# A nanobody against a winged helix-turn-helix regulator

The target is a winged helix-turn-helix transcriptional regulator from a Clostridiaceae bacterium, possibly one domain of the full protein. The binder is a 116-residue nanobody. Every structure and outcome here is an in silico prediction, with nothing measured.

Target sequence: MENTKDKYDIEIYADVLKVLGNKTRLSIVKILDRSESCVCYFTELFEMSQSAISQHMQRLKDIELIKEDPRKQWVFYTLDKDSIYYPFVKSIIDQVPDDIFDVDEIASFMEERCC

Starting nanobody: QVQLQESGGGLVQAGGSLRLSCVASGRTDGLARTVWFRQAPGKERKFVAAISTRRNYYAESVKGRFTISRDNAKNTVHLQMNSLKPEDTAVYYCHSLDKETFRNYWGKGTQVTVSS

The two are predicted to dock like this:
């Protein structure tokens, strides 16, 4: 698939920036880079409806930044580190301060609520 | 802006109890979820307990011993710590996220020391 990887297709990277240009989606991507999570954690963290969070997740999924993992009654998400856009996204989120979550808090929430 | 201040730490014998408080002041109307963390010397900060508008939840190591609660009228979150063990010795920090600005706020911490 080497011939389909244009690392700097300007249109695609502009779309990635448009999707990340939202405080909720940027925060979600930072969190998912360190820990899998589910919609219920984000609804709790941001105090948003499940439908609102799901719309944000869909925007991220549409540009192939996140992966779904359905488990029983919950869908878990992770950042897609195999995406051709991951190095670009990583370079952005590494410059965003890392103080909005804790990995152990997310894990505890998942055990209590999503697992 | 917002300031969080912890209090209620101290020295206590194993099996004893302490009650920590996290008081929020300033423009607190956007704060909803509060989390207690602790950090032992030379170790990473660890999650202890959280309370939101909907529920509370706990790290496995403190379940059944610690209880988190909220006094909305006073913008205060409490952590009741019972059956304390030497392993609970740490600086305890409260944290809150403003749901409107997404700013994070941390207290300066309160020391809890549990002697055997």
């Amino acid at each position: 698939m080497e011939n389909t990887k244009d690392k700097y297709d300007i249109e695609i990277y502009a779309d990635v920036l448009k999707v990340l240009g939202n405080k909720t989606r940027l925060s979600i991507v930072k969190i998912l880079d360190r820990s899998e999570s589910c919609v219920c954690y984000f609804t709790e963290l941001f105090e948003m409806s499940q439908s609102a969070i799901s719309q944000h997740m869909q925007r991220l999924k549409d540009i192939e930044l996140i992966k779904e993992d359905p488990r029983k009654q919950w869908v878990f998400y992770t950042l897609d580190k195999d995406s051709i856009y991951y190095p670009f996204v990583k370079s952005i989120i590494d410059q965003v301060p890392d103080d909005i979550f804790d990995v152990d808090e997310i894990a505890s929430f998942m055990e209590e609520r999503c697992c | 802006q917002v300031q969080l201040q912890e209090s209620g730490g101290g020295l206590v014998q194993a099996g004893g109890s302490l009650r920590l408080s996290c008081v929020a002041s300033g423009r607190t109307d956007g704060l909803a979820r509060t989390v207690w963390f602790r950090q032992a010397p030379g170790k990473e900060r660890k999650f202890v307990a959280a309370i939101s508008t909907r529920r509370n939840y706990y790290a496995e190591s403190v379940k059944g011993r610690f209880t988190i609660s909220r006094d909305n009228a006073k913008n205060t979150v409490h952590l009741q710590m019972n059956s304390l063990k030497p392993e609970d010795t740490a600086v305890y920090y409260c944290h809150s996220l403003d749901k409107e600005t997404f700013r994070n706020y941390w207290g300066k911490g309160t020391q809890v020391t549990v002697s055997s």

Numbering runs sequentially along each chain, without an antibody scheme. The target's site includes helical residues Lys23, Thr24 and Ser27, the stretch from Cys40 to Glu47, and the C-terminal region from Asp99 to Cys115. It is largely acidic, with hydrophobic side chains such as Leu45, Phe46, Ile100 and Phe109 among the charges.

Swaps always refer to the binder. Each design is built on the baseline, the best design so far, and compared with it.

## CDR1 and CDR3, facing Leu45, Glu47 and Ile100

Relative to the baseline, V35T/S52K/L97P/N104R makes the predicted interaction much weaker. The model cannot place this binder with confidence. In the baseline, binder Ser52 hydrogen-bonds to target Glu44, and binder Asn104 rests against target Ile100. Long cations may fit these places poorly, and proline may distort CDR3, but the swaps cannot be judged separately.

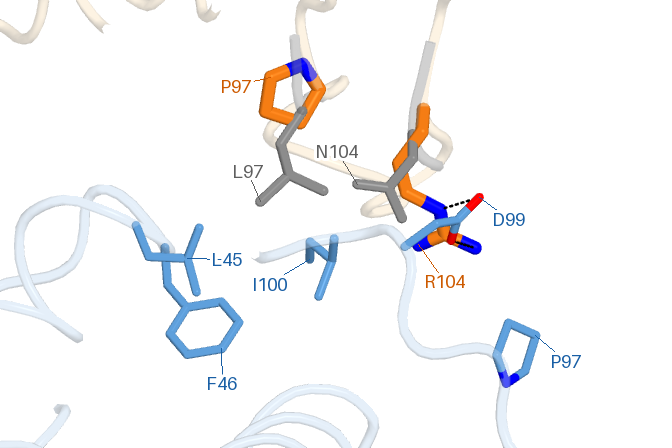
N104R and L97P near target Leu45, Asp99 and Ile100, with old side chains gray, new ones orange and target residues blue. These views use one predicted model apiece and draw its polar contacts as dashes; a bond that most other predictions lack is treated as absent in the text.

With L97V alone, the binder is predicted to bind worse. Leucine only grazes target Leu45 and Ile100, while valine settles against Ile100. Elsewhere, binder Ala32 and Ser52 lose their packing with target Glu47 and Glu44, which suggests a small shift that costs more than it gains. The baseline keeps leucine.

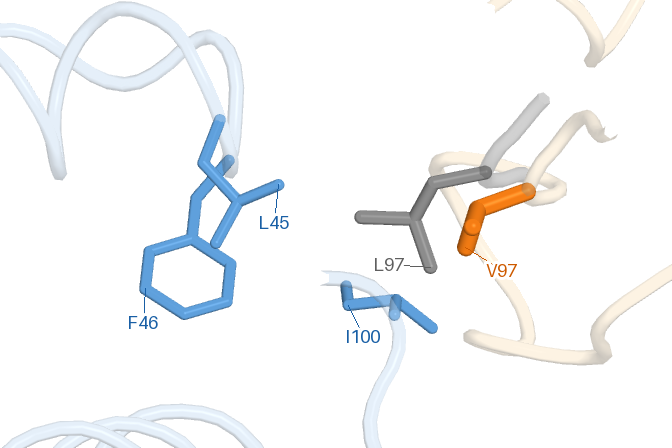
L97V beside target Leu45, Phe46 and Ile100.

Under V35Y/T101Y/F102Y/N104L, computed affinity falls sharply. No reliable pose emerges. The baseline's Phe102 lies against target Lys23, Thr24, Ser27 and Phe46. An added hydroxyl may be awkward there, or tyrosines replacing the small Val35 and Thr101 may crowd the binder's surface.

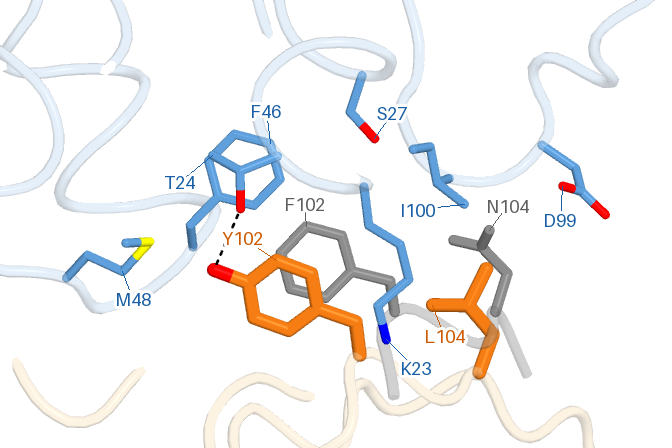
F102Y and N104L with target Lys23, Thr24, Ser27, Phe46 and Ile100.

Against the baseline, A32Y/V35N/L97E/N104H loses heavily on predicted affinity. Its placement is uncertain, leaving no new contacts to read. Glu97 would put a negative charge near the target's greasy Leu45 and Ile100, on an already acidic face, which is one possible cause among several.

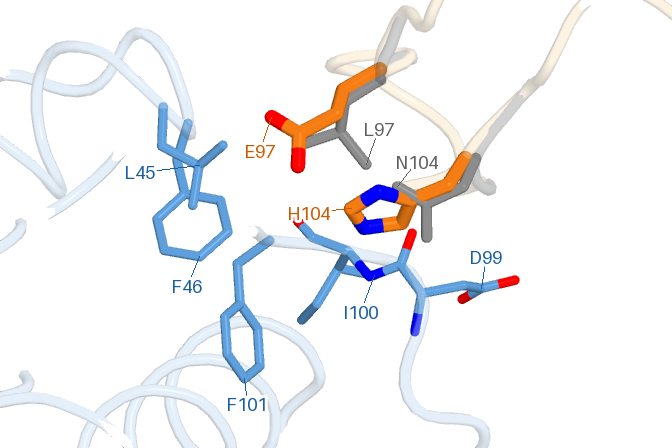
N104H and L97E laid onto the earlier design's pose, near target Leu45, Asp99 and Ile100.

The design carrying R33T/K99N falls far short of the baseline in modelled binding. It has no dependable pose. In the baseline, binder Arg33 forms a salt bridge with target Glu105, and binder Lys99 lies against target Glu47. Removing both positive charges plausibly undermines the match to this acidic site.

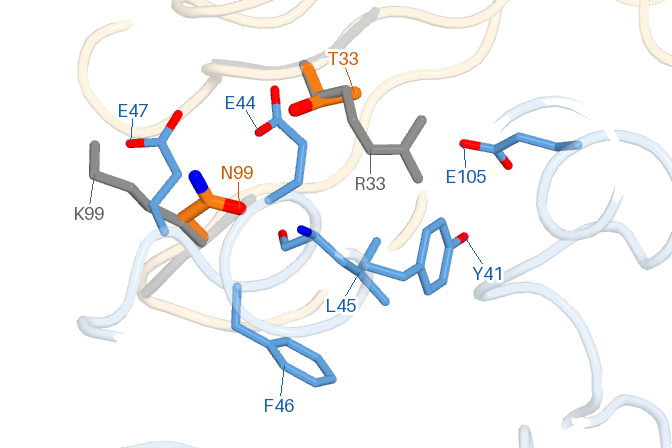
R33T and K99N laid onto the earlier design's pose, near target Glu44, Glu47 and Glu105.

What R55K/L97V/K99R/F102T produces is much weaker predicted binding. The model again finds no clear arrangement. The lysine and arginine swaps preserve charge but alter shape where the binder meets target Phe109 and Glu47. Threonine also offers far less surface than the ring that covers target Phe46. The starting design remains the baseline.

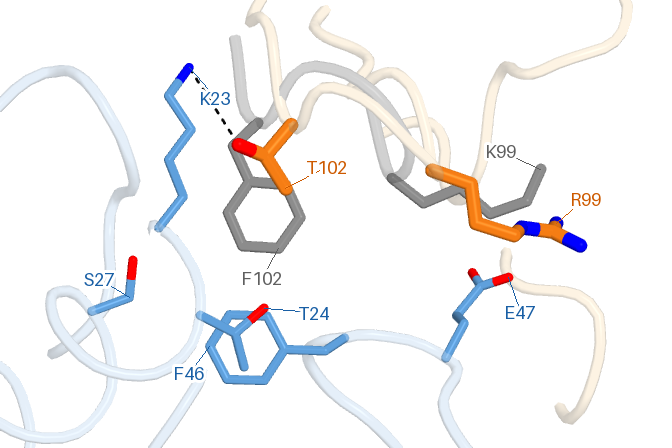
F102T and K99R with target Lys23, Thr24, Ser27, Phe46 and Glu47.

## The loops around Glu44 and Asp99

A32H/T53S/R54I/L97V makes the predicted interaction stronger than the baseline's. Binder His32 keeps alanine's contact with target Glu47 and adds hydrogen bonds to it and to the Glu44 backbone. Where Thr53 only brushed Glu47, Ser53 hydrogen-bonds to Glu44 through both backbone and side chain. Ile54 gives up arginine's salt bridge with Glu44 but lies against both that residue and target Phe109.

Binder Arg55 also gains a bond to the Phe109 backbone, while Ser52 loses its packing with Glu44. Short polar groups and a hydrophobic neighbor seem to suit this patch, though no swap can take sole credit. Val97 again touches target Ile100, and since it loses alone, its value is unclear. All four swaps enter the baseline.

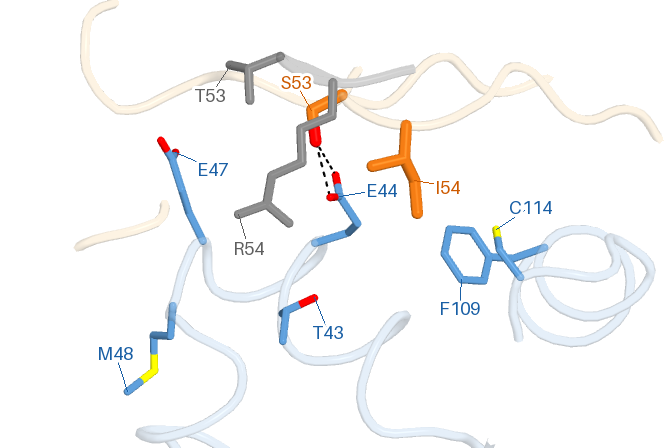
R54I and T53S beside target Glu44, Glu47 and Phe109.

With E100D/N104S in place, the binder is expected to bind better. Binder Asp100 keeps glutamate's backbone hydrogen bond to target Lys23. Asn104 already bonds to target Asp99 in this baseline, and Ser104 stays against that residue while bonding to its backbone. Binder Phe102 regains target Ser27, and Arg55 reaches the backbone of target Cys115, despite nearing the positive Arg113. The shorter side chains may let the binder seat more closely. Both are carried forward.

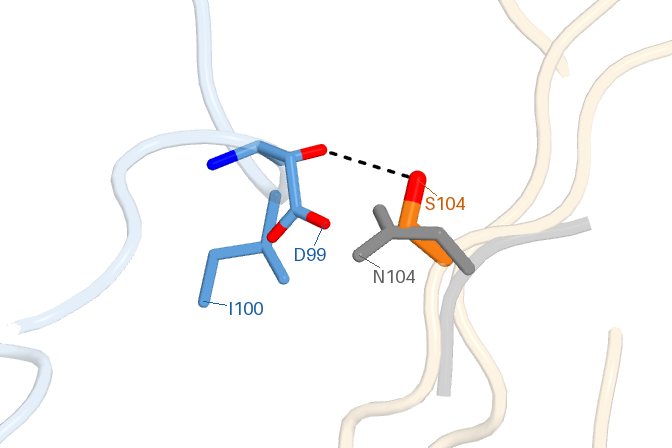
N104S next to target Asp99 and Ile100.

Under S52V/H95W, predicted affinity drops steeply. No convincing pose remains. The baseline's Ser52 sits against target Glu44, and its His95 hydrogen-bonds to the backbone of target Asp99. A branched valine or a bulky tryptophan could obstruct either close approach.

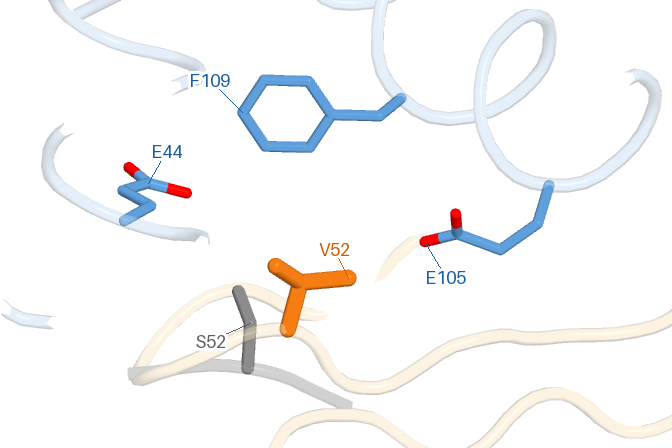
S52V with target Glu44, Glu105 and Phe109.

The S52H/S53R/D100Y/T101I design loses to the baseline by a wide margin in computed affinity. Its new contacts look attractive: binder His52 hydrogen-bonds to target Glu44 and Glu105, and Arg53 forms a salt bridge with Glu47. However, serine's bonds from position 53 to Glu44 disappear, and binder Ile54 leaves Glu44 and Phe109. Tyr100 keeps the backbone bond to target Lys23, while Ile101 makes no lasting contact. The larger residues may displace CDR2 from a better fit.

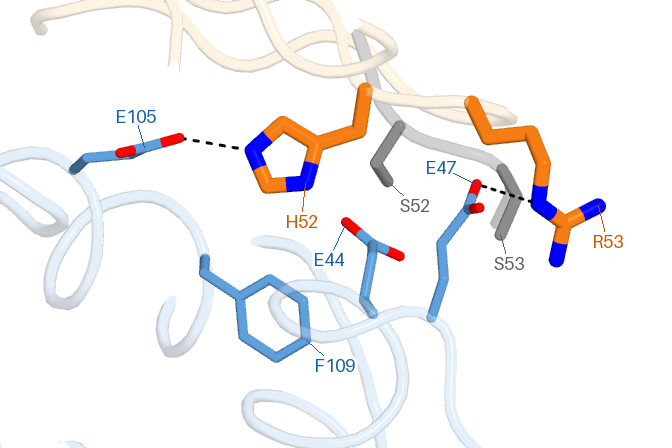
S52H and S53R among target Glu44, Glu47, Glu105 and Phe109.

The binder carrying T34V outperforms the baseline in predicted binding. Neither threonine nor valine touches the target consistently, so the effect appears indirect. Neighboring Arg33 gains a hydrogen bond to target Tyr41 and contact with Leu45. Binder Val97 also reaches Leu45, although His32 loses its bond to Glu47. Replacing a hydroxyl with a methyl may improve the nanobody's own packing and reposition Arg33. Val34 joins the baseline.

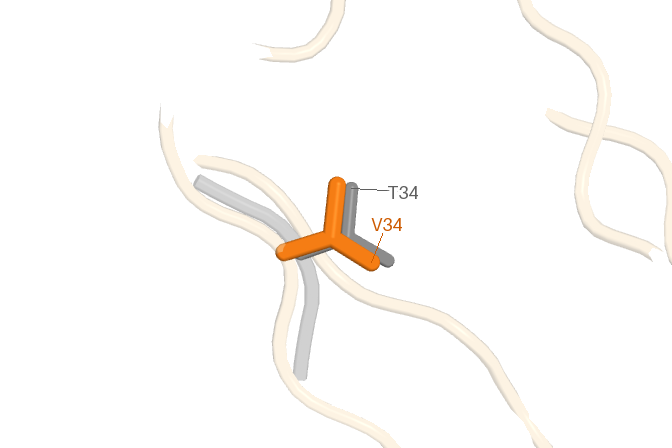
T34V, with no target residue close enough to be drawn.

S53R/V97L/K99L/D100R produces much weaker modelled binding. Binder Arg53 again trades serine's bonds to target Glu44 for a salt bridge with Glu47, and Ile54 again loses Phe109. Leu99 adds contact with target Phe46, but Leu97 holds only Ile100 and lets go of Leu45. Arg100 loses the backbone bond to target Lys23, a like charge. Extra arginine evidently does not guarantee a better fit to an acidic target.

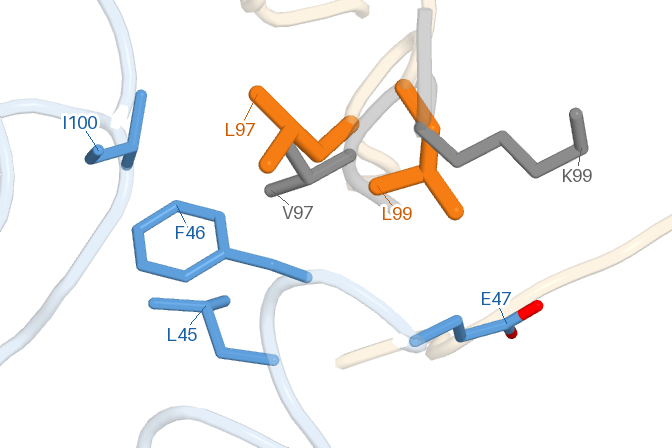
V97L and K99L near target Leu45, Phe46, Glu47 and Ile100.

## CDR2 and the target's C-terminal tail

Relative to the baseline, D29E/I54L/R55G/K99L greatly weakens the predicted interaction. The baseline's Arg55 hydrogen-bonds to the backbones of target Phe109, Arg113, Cys114 and Cys115, whereas glycine merely skims Arg113. Binder Leu54 keeps target Glu44 and gains a backbone bond to Arg113, but loses Phe109. Leu99 again adds target Phe46, and position 29 stays clear of the interface. Losing the hold on the tail is a likely contributor.

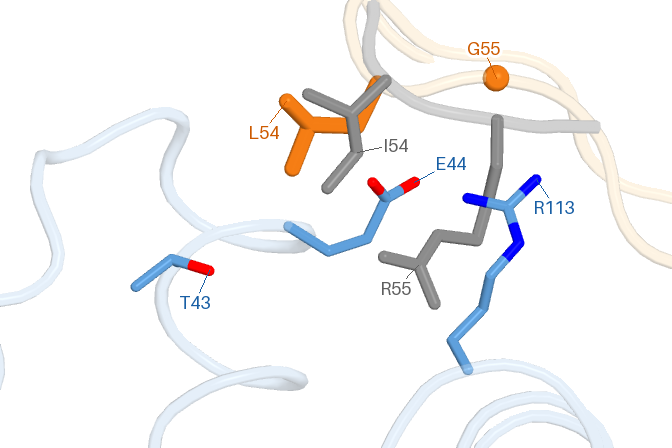
I54L and R55G near target Thr43, Glu44 and Arg113, with the old binder laid onto the new pose.

With R55M/F102E, the binder is predicted to bind far worse. Methionine lies along target Phe109, Glu112 and Arg113 and removes the clash of like charges, but it cannot donate arginine's hydrogen bonds. Binder Glu102 bonds to target Thr24 and retains Lys23 and Phe46, yet loses Ser27 and places a charge beside an aromatic ring. Binder Asp100 also loses its bond to Lys23. Either swap could explain the decline.

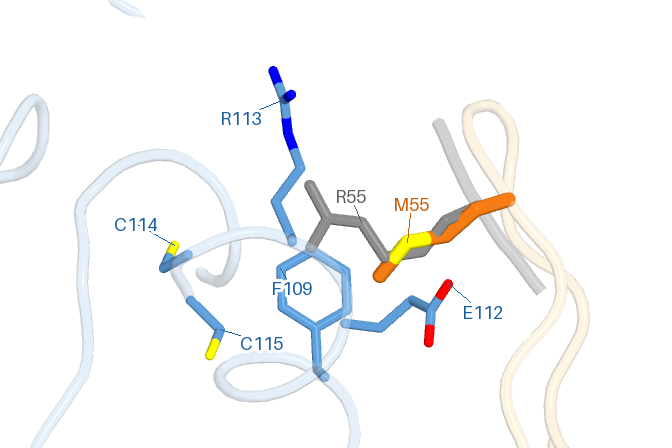
R55M beside target Phe109, Glu112, Arg113, Cys114 and Cys115.

Under A59L, computed affinity moves far downward. Both side chains make only glancing contact with target Ser108, so local contacts do not explain it. Further away, binder Arg55 loses its bonds to target Cys114 and Cys115, and Arg33 loses Tyr41, although His32 regains its bond to Glu47. The extra bulk may disturb how CDR2 is presented.

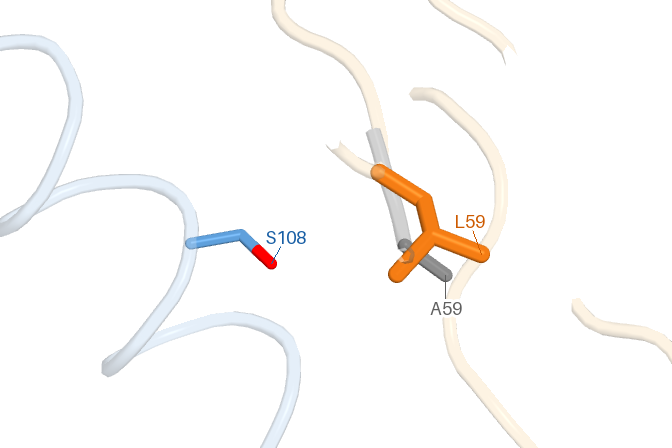
A59L near target Ser108.

## Around Glu105, Ser108 and Phe109

Against the baseline, R33S/D100Q loses badly on predicted affinity. The complex cannot be modelled with confidence. Serine is too short and uncharged to reproduce Arg33's links to target Tyr41, Leu45 and Glu105. Binder position 100 bonds to target Lys23 through its backbone, which glutamine could in principle preserve. Arg33 is therefore the likelier loss, though it is not tested alone.

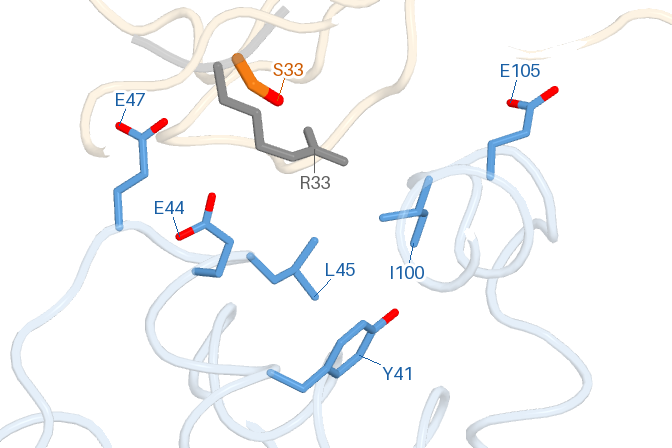
R33S with target Tyr41, Leu45 and Glu105.

The design carrying R55N/Y58T underperforms the baseline considerably in modelled binding. Binder Asn55 hydrogen-bonds to target Glu44 and Arg113 but no longer holds Phe109, Cys114 or Cys115. Thr58 loses tyrosine's backbone bond to target Ser108, and binder Ser53 loses its backbone bond to Glu44. Asparagine can donate hydrogen bonds, but it seems to lack the reach to span the tail.

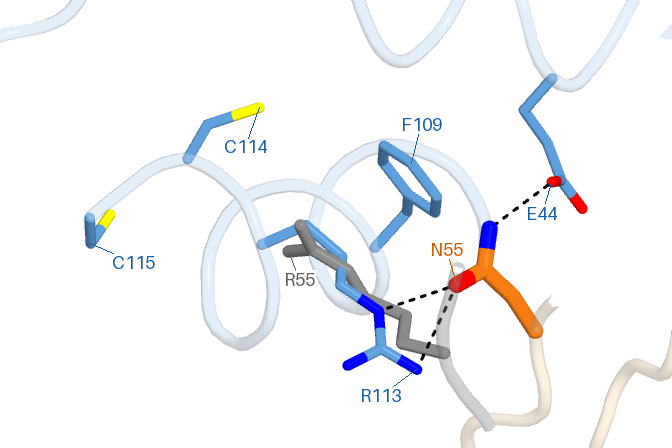
R55N among target Glu44, Phe109, Arg113, Cys114 and Cys115.

S52T/F102L yields much weaker predicted binding. Binder Thr52 gains a hydrogen bond to target Glu44, and Arg55 gains a salt bridge with it, but Ser53 loses its own bonds there. Leu102 keeps target Lys23 and Phe46 while dropping Thr24 and Ser27. The added methyl may upset CDR2, and leucine appears to cover less of the patch than a flat ring does.

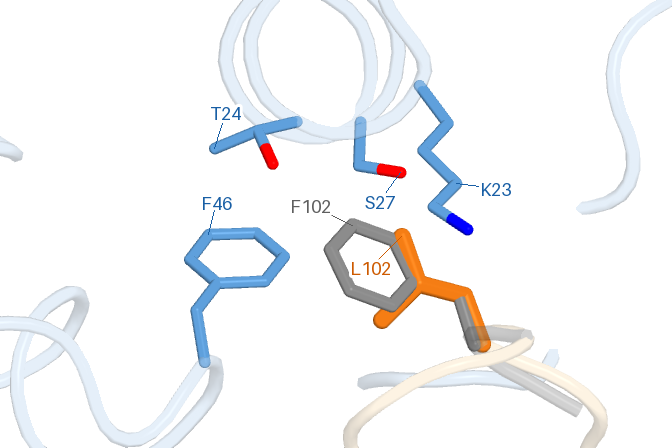
F102L against target Lys23, Thr24, Ser27 and Phe46.

Relative to the baseline, Y57F makes the predicted interaction far weaker. Tyrosine hydrogen-bonds to target Glu105 and lies against Glu105, Ser108 and Phe109, whereas phenylalanine keeps only Phe109. Binder Arg33 also loses target Tyr41, and Ser52 and Ser53 loosen around Glu44. Because only a hydroxyl is removed, its bond to Glu105 probably helps position the ring and the surrounding loop.

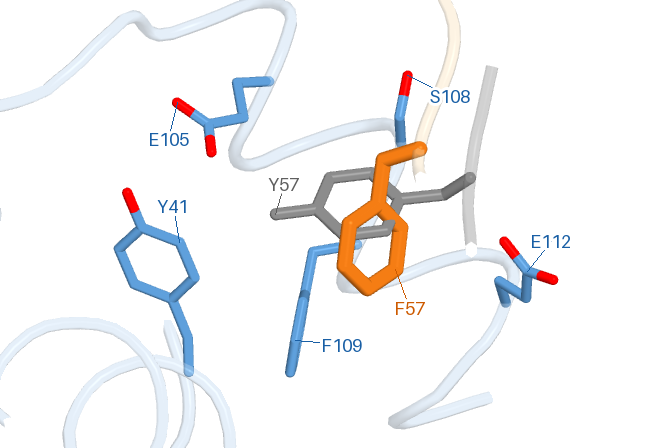
Y57F with target Tyr41, Glu105, Ser108 and Phe109.

## The interface as a whole

The best design is the baseline established by T34V, carrying A32H/T34V/T53S/R54I/L97V/E100D/N104S. It is predicted to bind far better than the starting nanobody, and its interface is modelled with confidence.

Final sequence: QVQLQESGGGLVQAGGSLRLSCVASGRTDGLHRVVWFRQAPGKERKFVAAISSIRNYYAESVKGRFTISRDNAKNTVHLQMNSLKPEDTAVYYCHSVDKDTFRSYWGKGTQVTVSS

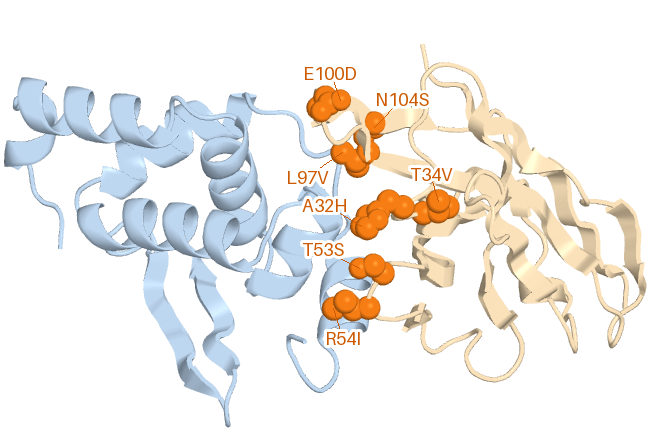
The final complex, with the target pale blue, the binder pale orange and side chains that differ from the start as orange spheres.

The predictions favor a binder that meets target Glu105 with both Arg33 and the hydroxyl of Tyr57, while its framework Phe37 and Phe47 lie along the target's Asp102 to Ser108 stretch. In CDR2, they favor small serines at 52 and 53 beside target Glu44, isoleucine at 54 against Phe109, and arginine at 55 to bond to the tail's backbone.

In CDR3, the favored set is Val97 against target Leu45 and Ile100, a Phe102 ring across Lys23, Thr24, Ser27 and Phe46, and short polar residues at 100 and 104. Binder His32 and Lys99 flank target Glu47. Away from direct contact, valine at 34 and alanine at 59 appear to support this arrangement.

The predictions discourage removing the Tyr57 hydroxyl or putting leucine at 59, each tested alone. Designs that enlarge Ser52 or Ser53, or replace Arg33, Arg55 or Phe102, also all fare worse in the model, though always alongside other swaps. Above all, they favor preserving the fit across the loops over adding a salt bridge that displaces existing contacts.